Mutating a nanobody against a Halorubraceae phosphomannomutase

The target is phosphomannomutase from Halorubraceae, possibly a single domain of it: MTALVAAEGSLAEQVASVTTYPIQRRSIEADDKAAVMERVAETLRDAYDDVTAIDGVRVSTADGWALVRPSGTQPLIRITAEAKTESTADDLLAATVDRVEAARE

The starting nanobody, numbered sequentially along its chain: QVQLQESGGGLVQPGGSLRLSCAASGDVSSIRVIGWYRQSPGKQRELVATILRDGDTNHVYSVKGRFTISRENAKNAWYLQMNSLKPEDTGVYYCHARLGLDDSSWGQGTQVTVSS

Predicted structure:
């Protein structure tokens, strides 16, 4: 068995290619979650090409994605952002917070 | 804390152009997102365009191809180039900076009026 595993660099390259992306999360207070979610969906579809509204509103970009979901029991809107780097995920989260805050007004 | 000052608004005819500027001072290195918003008479303030630290931009559909958000790092300034202006673009335009999830700042706004 050991003699058949000759390309250690090749194995290390394969493992390195399986990366997990950073995820950032934030909850924002919202009294009327349904109204906020409707406005978020409308404004995100107005701004982005790749938007789905199944179990929340999800935006996908070349560098990552964001998801906006109402909490089932609390007066909160939950935001998740994932991207290839922590800095990009932080910034995508921050941009999505801006959109939820705008929709809450 | 950052302070934002918009400029470049004014009266312009339909089809015309304006460039809005947003100058920032204070903790500028902490800014993660710059956004331009507008508030038309009788309407809620709406987000028009954003730019992230890595230069990634986004524009709402109604302004795509006409407006361009950009950044000039050397001057701590951001711009909104507005071309092919329409009467429905009339409103007060605000610059907004987000530094953290609970930390953001607004400028005072600059009036844009598109009228014959």
């Amino acid at each position: 068995m050991t003699a058949l595993v000759a390309a250690e660099g090749s194995l290390a390259e394969q493992v390195a290619s399986v990366t997990t992306y950073p995820i950032q999360r934030r909850s924002i207070e919202a009294d009327d979650k349904a109204a906020v979610m409707e406005r978020v969906a409308e404004t995100l579809r107005d701004a982005y090409d790749d938007v789905t509204a199944i179990d929340g509103v999800r935006v996908s970009t070349a560098d990552g994605w964001a998801l906006v979901r109402p909490s089932g029991t609390q007066p909160l809107i939950r935001i998740t952002a994932e991207a290839k780097t922590e800095s990009t995920a932080d910034d995508l989260l921050a941009a999505t917070v801006d959109r939820v805050e705008a929709a809450r007004e | 804390q950052v302070q934002l000052q918009e400029s470049g608004g004014g009266l312009v005819q339909p089809g015309g152009s304006l460039r809005l500027s947003c100058a920032a001072s204070g903790d500028v290195s902490s800014i993660r997102v710059i956004g331009w918003y507008r508030q038309s008479p009788g309407k809620q303030r709406e987000l028009v365009a954003t730019i992230l630290r890595d230069g990634d931009t986004n524009h709402v559909y109604s302004v795509k191809g006409r407006f361009t958000i950009s950044r000039e790092n050397a001057k701590n300034a951001w711009y909104l180039q507005m071309n092919s202006l329409k009467p429905e673009d009339t409103g007060v335009y605000y610059c907004h900076a987000r530094l953290g999830l609970d930390d953001s700042s607004w400028g005072q706004g600059t009036q844009v009026t598109v009228s014959s």

Every structure and outcome here is a computer prediction, and none has been measured in the laboratory.

Step 1. Asn58Asp is predicted to weaken binding greatly. In CDR2, Asn58 hydrogen-bonds to the target's Ala47 backbone and Arg99 and rests against its Ala47 and Tyr48. The mutant has no reliable docked position. Aspartate keeps the shape but cannot donate a hydrogen bond, and it probably brings unwelcome charge to a target stretch that includes Asp46 and Asp49. The starting design remains the incumbent, the best so far.

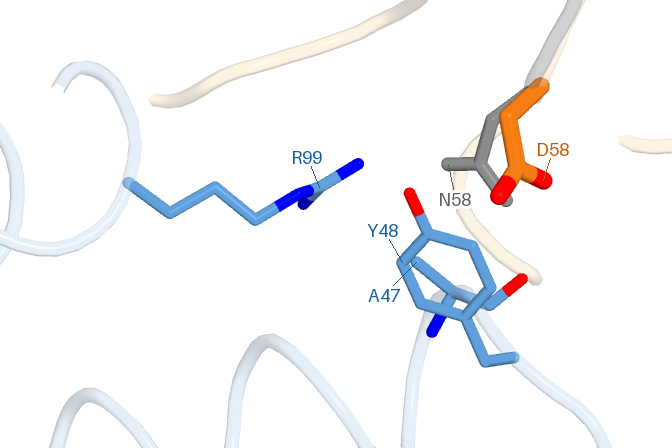
Asn58Asp laid onto the earlier pose beside target Ala47, Tyr48 and Arg99, with the old side chain gray, the new one orange and target residues blue. Throughout, dashed lines are the polar contacts of just the one model drawn; the text follows the consensus of the predictions, so the two can differ.

Step 2. With Leu52Asp, predicted affinity decreases sharply. This CDR2 leucine only grazes the target's Asp91 and Ala95, yet its replacement leaves the complex uncertain. A carboxylate so near Asp91 would likely be repelled. The incumbent stands.

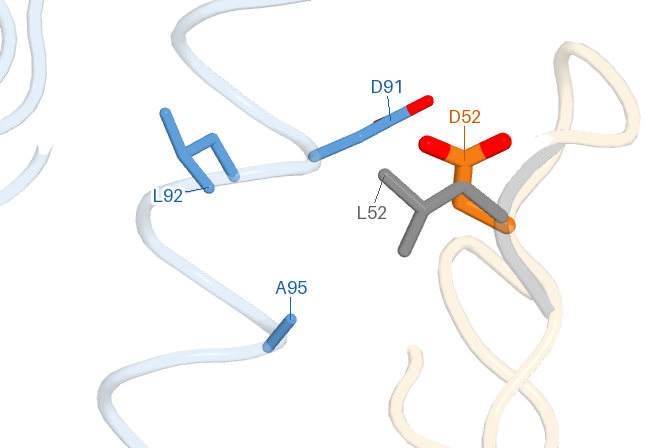
Leu52Asp overlaid on the earlier pose, with target Asp91, Leu92 and Ala95.

Step 3. Leu101Ile is predicted to bind more weakly. Both side chains at this CDR3 position lie against the target's Arg26 and Leu93, so the contacts do not explain the loss. Isoleucine branches closer to the backbone and may fit less comfortably. Leucine stays.

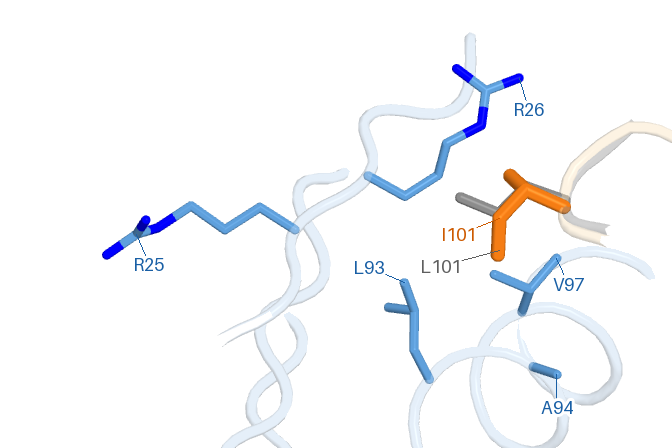
Leu101Ile with target Arg25, Arg26, Leu93, Ala94 and Val97.

Step 4. Val33Lys is far inferior by the score. Val33, in CDR1, sits on Ala94 and Ala95 of a target helix, and the mutant cannot be placed with confidence. Alanines offer a low, nonpolar surface that probably suits a compact side chain better than a long, charged one. The mutation is dropped.

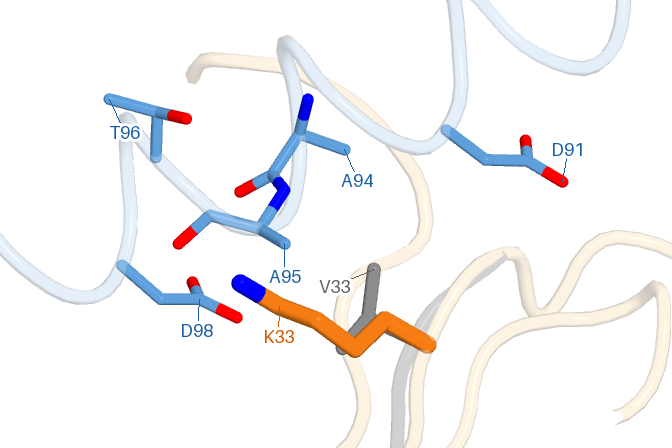
Val33Lys laid onto the earlier pose, near target Asp91, Ala94, Ala95 and Asp98.

Step 5. Leu101Met is predicted to weaken binding. Methionine keeps leucine's contacts with target Arg26 and Leu93 and also reaches Ala94, without benefit. Taken with the isoleucine result, this suggests that leucine's particular shape matters more than hydrophobicity alone. The incumbent is unchanged.

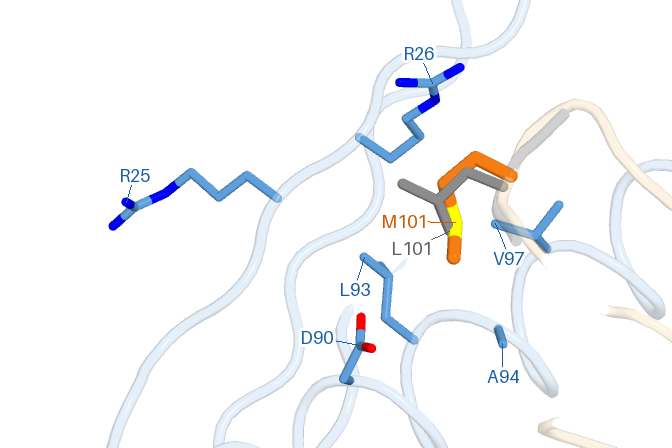
Leu101Met with target residues including Arg26, Leu93 and Ala94.

Step 6. Arg98Lys brings a large decrease in predicted affinity. The nanobody's Arg98, in CDR3, lies against the target's Ala94 and Asp98 and forms salt bridges with its Asp98 and Glu101. Lysine preserves the charge, but no dependable pose remains. Arginine's broad guanidinium group can probably span these carboxylates in a way that lysine's amine cannot, and it is retained.

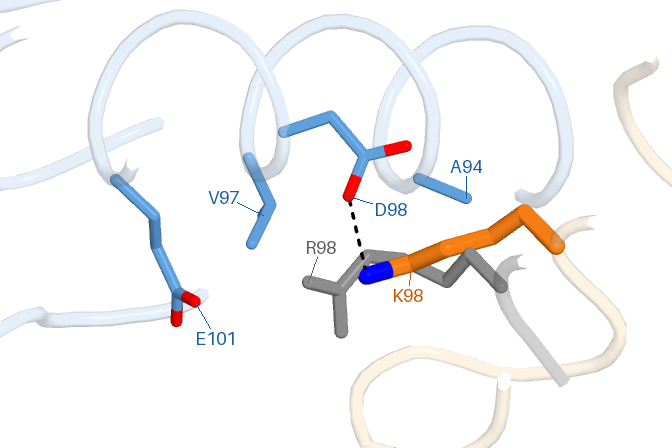
Arg98Lys with target Ala94, Val97, Asp98 and Glu101.

Step 7. Arg53Lys is predicted to bind much more weakly. From CDR2, Arg53 hydrogen-bonds to target Ser87 and pairs with target Asp91, whereas the lysine variant has no convincing binding mode. Here too, the geometry of arginine's hydrogen-bond donors seems to matter beyond its charge. The starting design is still the incumbent.

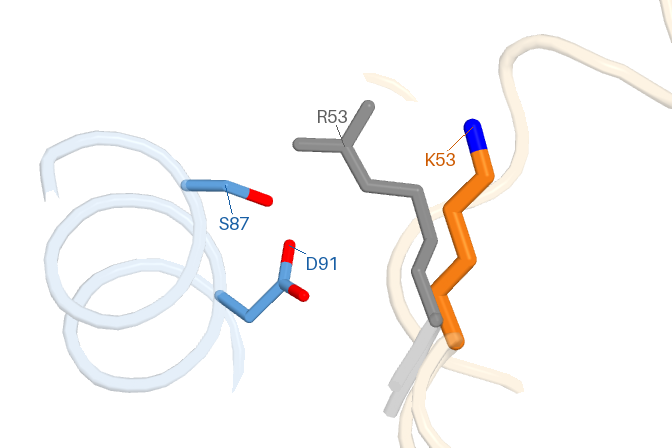
Arg53Lys with target Ser87 and Asp91.

Step 8. Ser104Lys is predicted to strengthen binding. Serine at this CDR3 position makes no lasting contact with the target, while lysine reaches the target's Glu101 and forms a salt bridge. The gain likely comes from adding a charge pair without giving up an existing interaction. This variant becomes the incumbent.

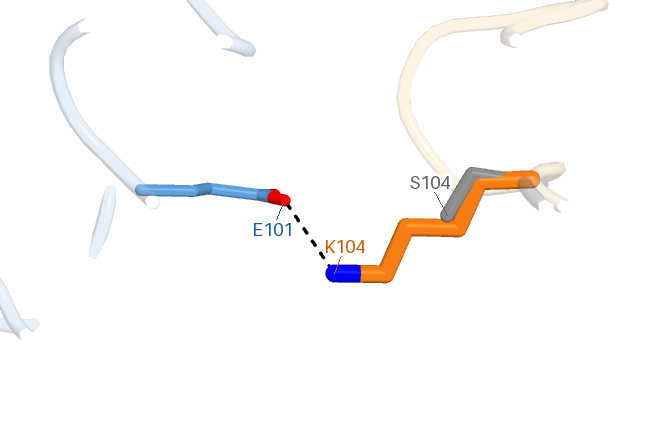
Ser104Lys with target Glu101.

Step 9. His96Lys is inferior by the score. The CDR3 histidine merely brushes target Asp98, and lysine forms salt bridges with target Asp98 and Glu101, so the contacts alone would suggest a gain. However, the nanobody's Arg98 and Lys104 already serve these acids, and another positive charge may crowd them. His96 stays.

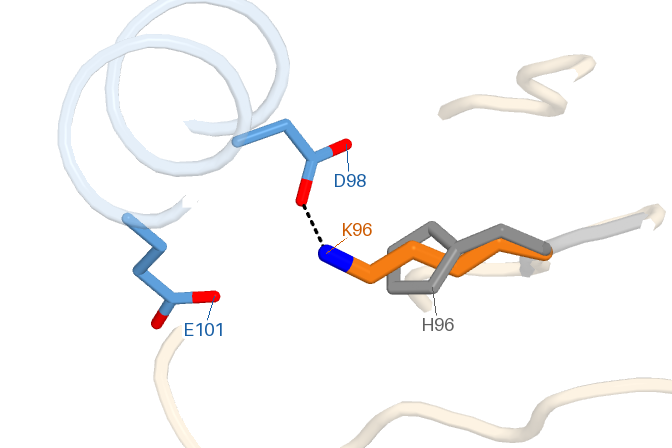
His96Lys with target Asp98 and Glu101.

Step 10. For Val33Ile + Thr50Val + Leu52Ala + Arg53Lys, predicted affinity decreases steeply. In the incumbent, Val33 covers target Ala94 and Ala95, and Arg53 engages target Ser87 and Asp91. In CDR2, Thr50 lightly touches target Arg99, as Leu52 does target Asp91 and Ala95. The variant's placement is unresolved. Arg53Lys was very damaging alone and could suffice to explain this, so the other mutations cannot be judged. None is kept.

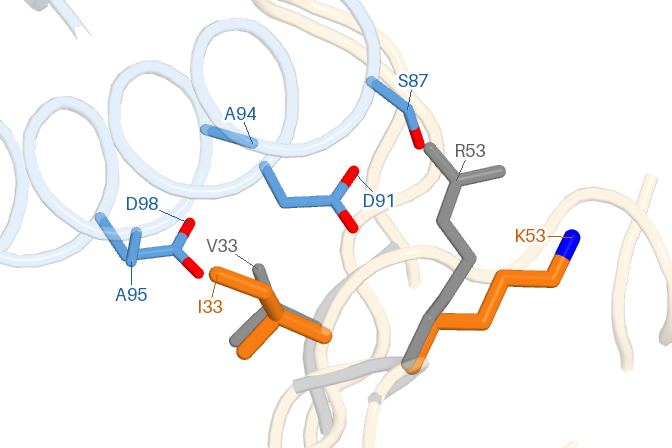
Val33Ile and Arg53Lys laid onto the earlier pose, with target Ser87, Asp91, Ala94, Ala95 and Asp98.

Step 11. Val33Trp is predicted to weaken binding severely. Valine's fit on target Ala94 and Ala95 gives way to an unreliable pose. Tryptophan is largely nonpolar, so its failure alongside lysine's points to limited room against the helix. The incumbent holds.

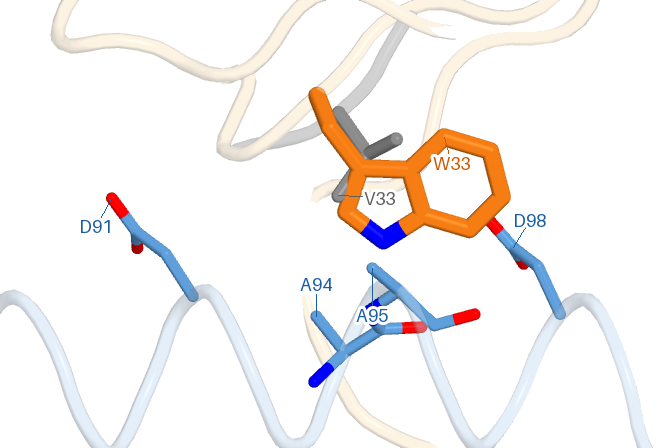
Val33Trp overlaid on the earlier pose, with target Asp91, Ala94, Ala95 and Asp98.

Step 12. Gly100Ser is superior by the score. Neither residue makes a persistent contact with the target, so the interface offers no direct explanation. Serine is less flexible than glycine and might steady CDR3 between the nanobody's Arg98 and Leu101. The mutation joins Lys104 in the new incumbent.

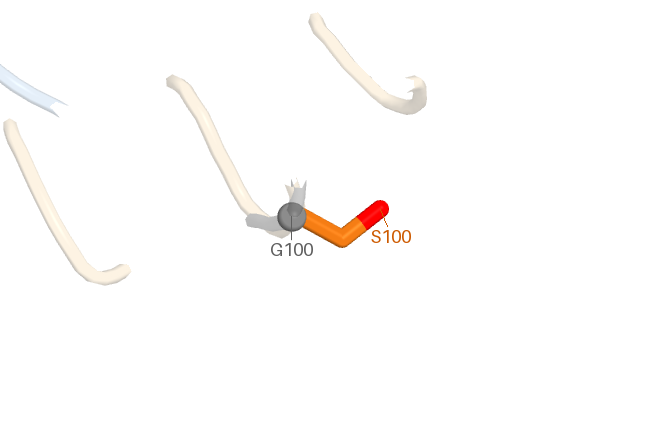
Gly100Ser, with no target residue close enough to be drawn.

Step 13. Ser29Phe + Asp56Ser + Asn58Ser + Leu99Ile is predicted to bind more tightly. Positions 29 in CDR1 and 99 in CDR3 have no stable target contact before or after. In CDR2, Asp56Ser removes a negative charge near target Asp63. Ser58 keeps the hydrogen bond to the target's Ala47 backbone and the contact with its Tyr48, but loses asparagine's packing against Ala47 and hydrogen bond to target Arg99.

Elsewhere, the nanobody's framework Leu47 gains packing against target Asp98 and a backbone hydrogen bond with target Arg99. Its Leu52 settles onto target Asp91, while its Tyr61 stops packing against target Asp46. Relief of repulsion is a plausible cause of the gain, but no single mutation can be credited. All four pass into the incumbent.

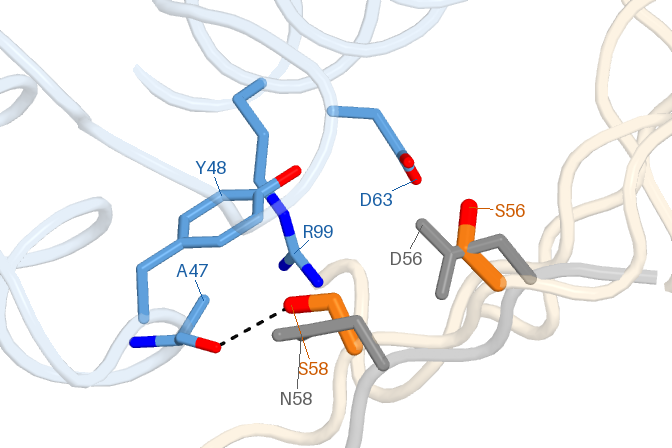
Asn58Ser and Asp56Ser with target Ala47, Tyr48, Asp63 and Arg99.

Step 14. With Asp102Ser, predicted affinity decreases. Asp102 in CDR3 forms a salt bridge with Arg26 on a target strand, and serine makes no sustained contact in its place. This acid faces a positive partner, which is probably why removing it is costly. Aspartate is kept.

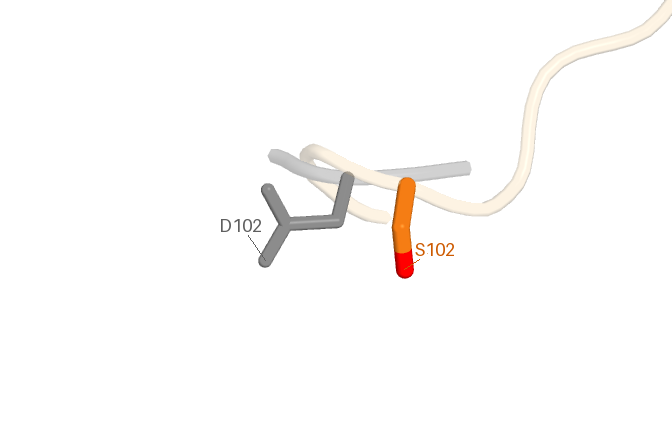
Asp102Ser, with the old binder laid onto the new pose and no target residue close enough to be drawn.

Step 15. Leu52Ile + Arg53Gln + Asp54Tyr + Ser58Arg is far inferior by the score. All four lie in CDR2. In the incumbent, Leu52 rests on target Asp91 and Ala95, Arg53 holds target Ser87 and Asp91, Asp54 sits near the like-charged target Asp63, and Ser58 meets target Ala47 and Tyr48. No trustworthy complex emerges for the variant. Losing Arg53 is a likely contributor, and a bulky arginine at 58 may also be, but their effects cannot be separated. The set is discarded.

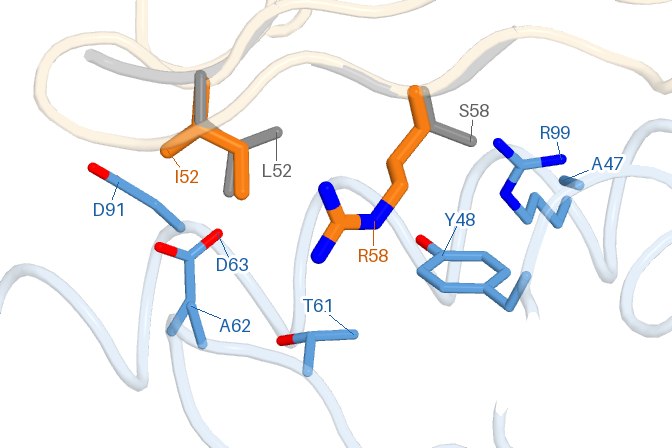
Ser58Arg and Leu52Ile with target residues including Ala47, Tyr48, Asp63, Asp91 and Arg99.

Step 16. Asp54Asn is predicted to strengthen binding. Aspartate in CDR2 places a negative charge near target Asp63, whereas the similarly sized, neutral asparagine hydrogen-bonds to it. The nanobody's Ser56 now also bonds to Asp63 and its Ser58 to target Arg99, although its Leu52 no longer packs against target Ala95. Turning a repulsion into a hydrogen bond probably lets the loop settle more favorably. This variant takes over as the incumbent.

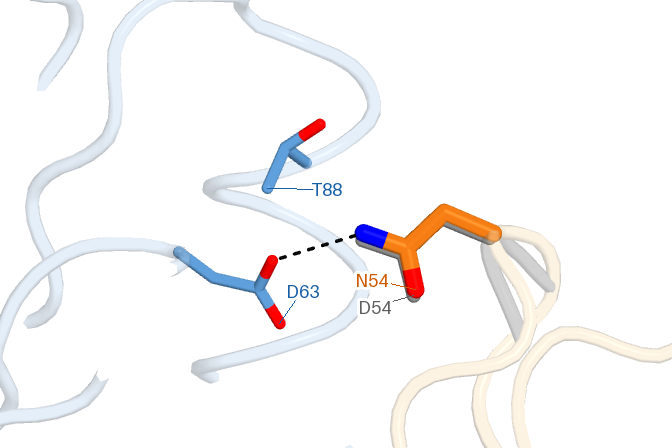
Asp54Asn with target Asp63 and Thr88.

The best design overall carries Ser29Phe + Asp54Asn + Asp56Ser + Asn58Ser + Leu99Ile + Gly100Ser + Ser104Lys. It has a confidently modelled interface and is predicted to bind much more tightly than the start.

Its sequence is: QVQLQESGGGLVQPGGSLRLSCAASGDVFSIRVIGWYRQSPGKQRELVATILRNGSTSHVYSVKGRFTISRENAKNAWYLQMNSLKPEDTGVYYCHARISLDDKSWGQGTQVTVSS

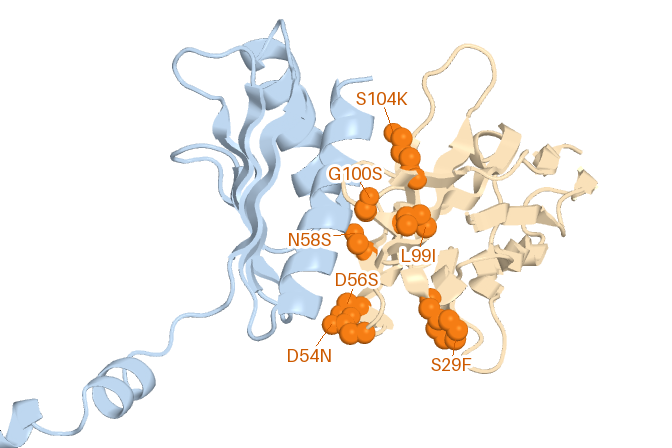
The whole final complex, with the target pale blue, the nanobody pale orange and side chains that differ from the start as orange spheres.

The predictions favor a binder that meets the acidic helix running from target Ser87 to Glu101 with well-placed positive charges. Arginine is preferred at nanobody position 53, facing Ser87 and Asp91, and at 98, facing Asp98 and Glu101, with Lys104 adding to the hold on Glu101. Nonpolar contacts appear to need a close fit: compact Val33 on target Ala94 and Ala95, and Leu101 on target Arg26 and Leu93. The nanobody's Asp102 supplies the negative partner for Arg26.

Toward the target's loops, the predictions favor small, neutral hydrogen-bonding residues, with Asn54 and Ser56 facing Asp63 and Ser58 facing Ala47 and Tyr48. The framework contributes too, although it was never mutated: Leu47 meets target Asp98 and Arg99, Val60 and Tyr61 meet target Asp46, and Lys64 pairs with target Asp49.

On the nanobody, the predictions argue against aspartate at 52, 54 or 58, long or bulky side chains at 33, lysine in place of Arg53 or Arg98, and an extra lysine at 96. An added contact is not always a gain, and even a conservative swap can be costly.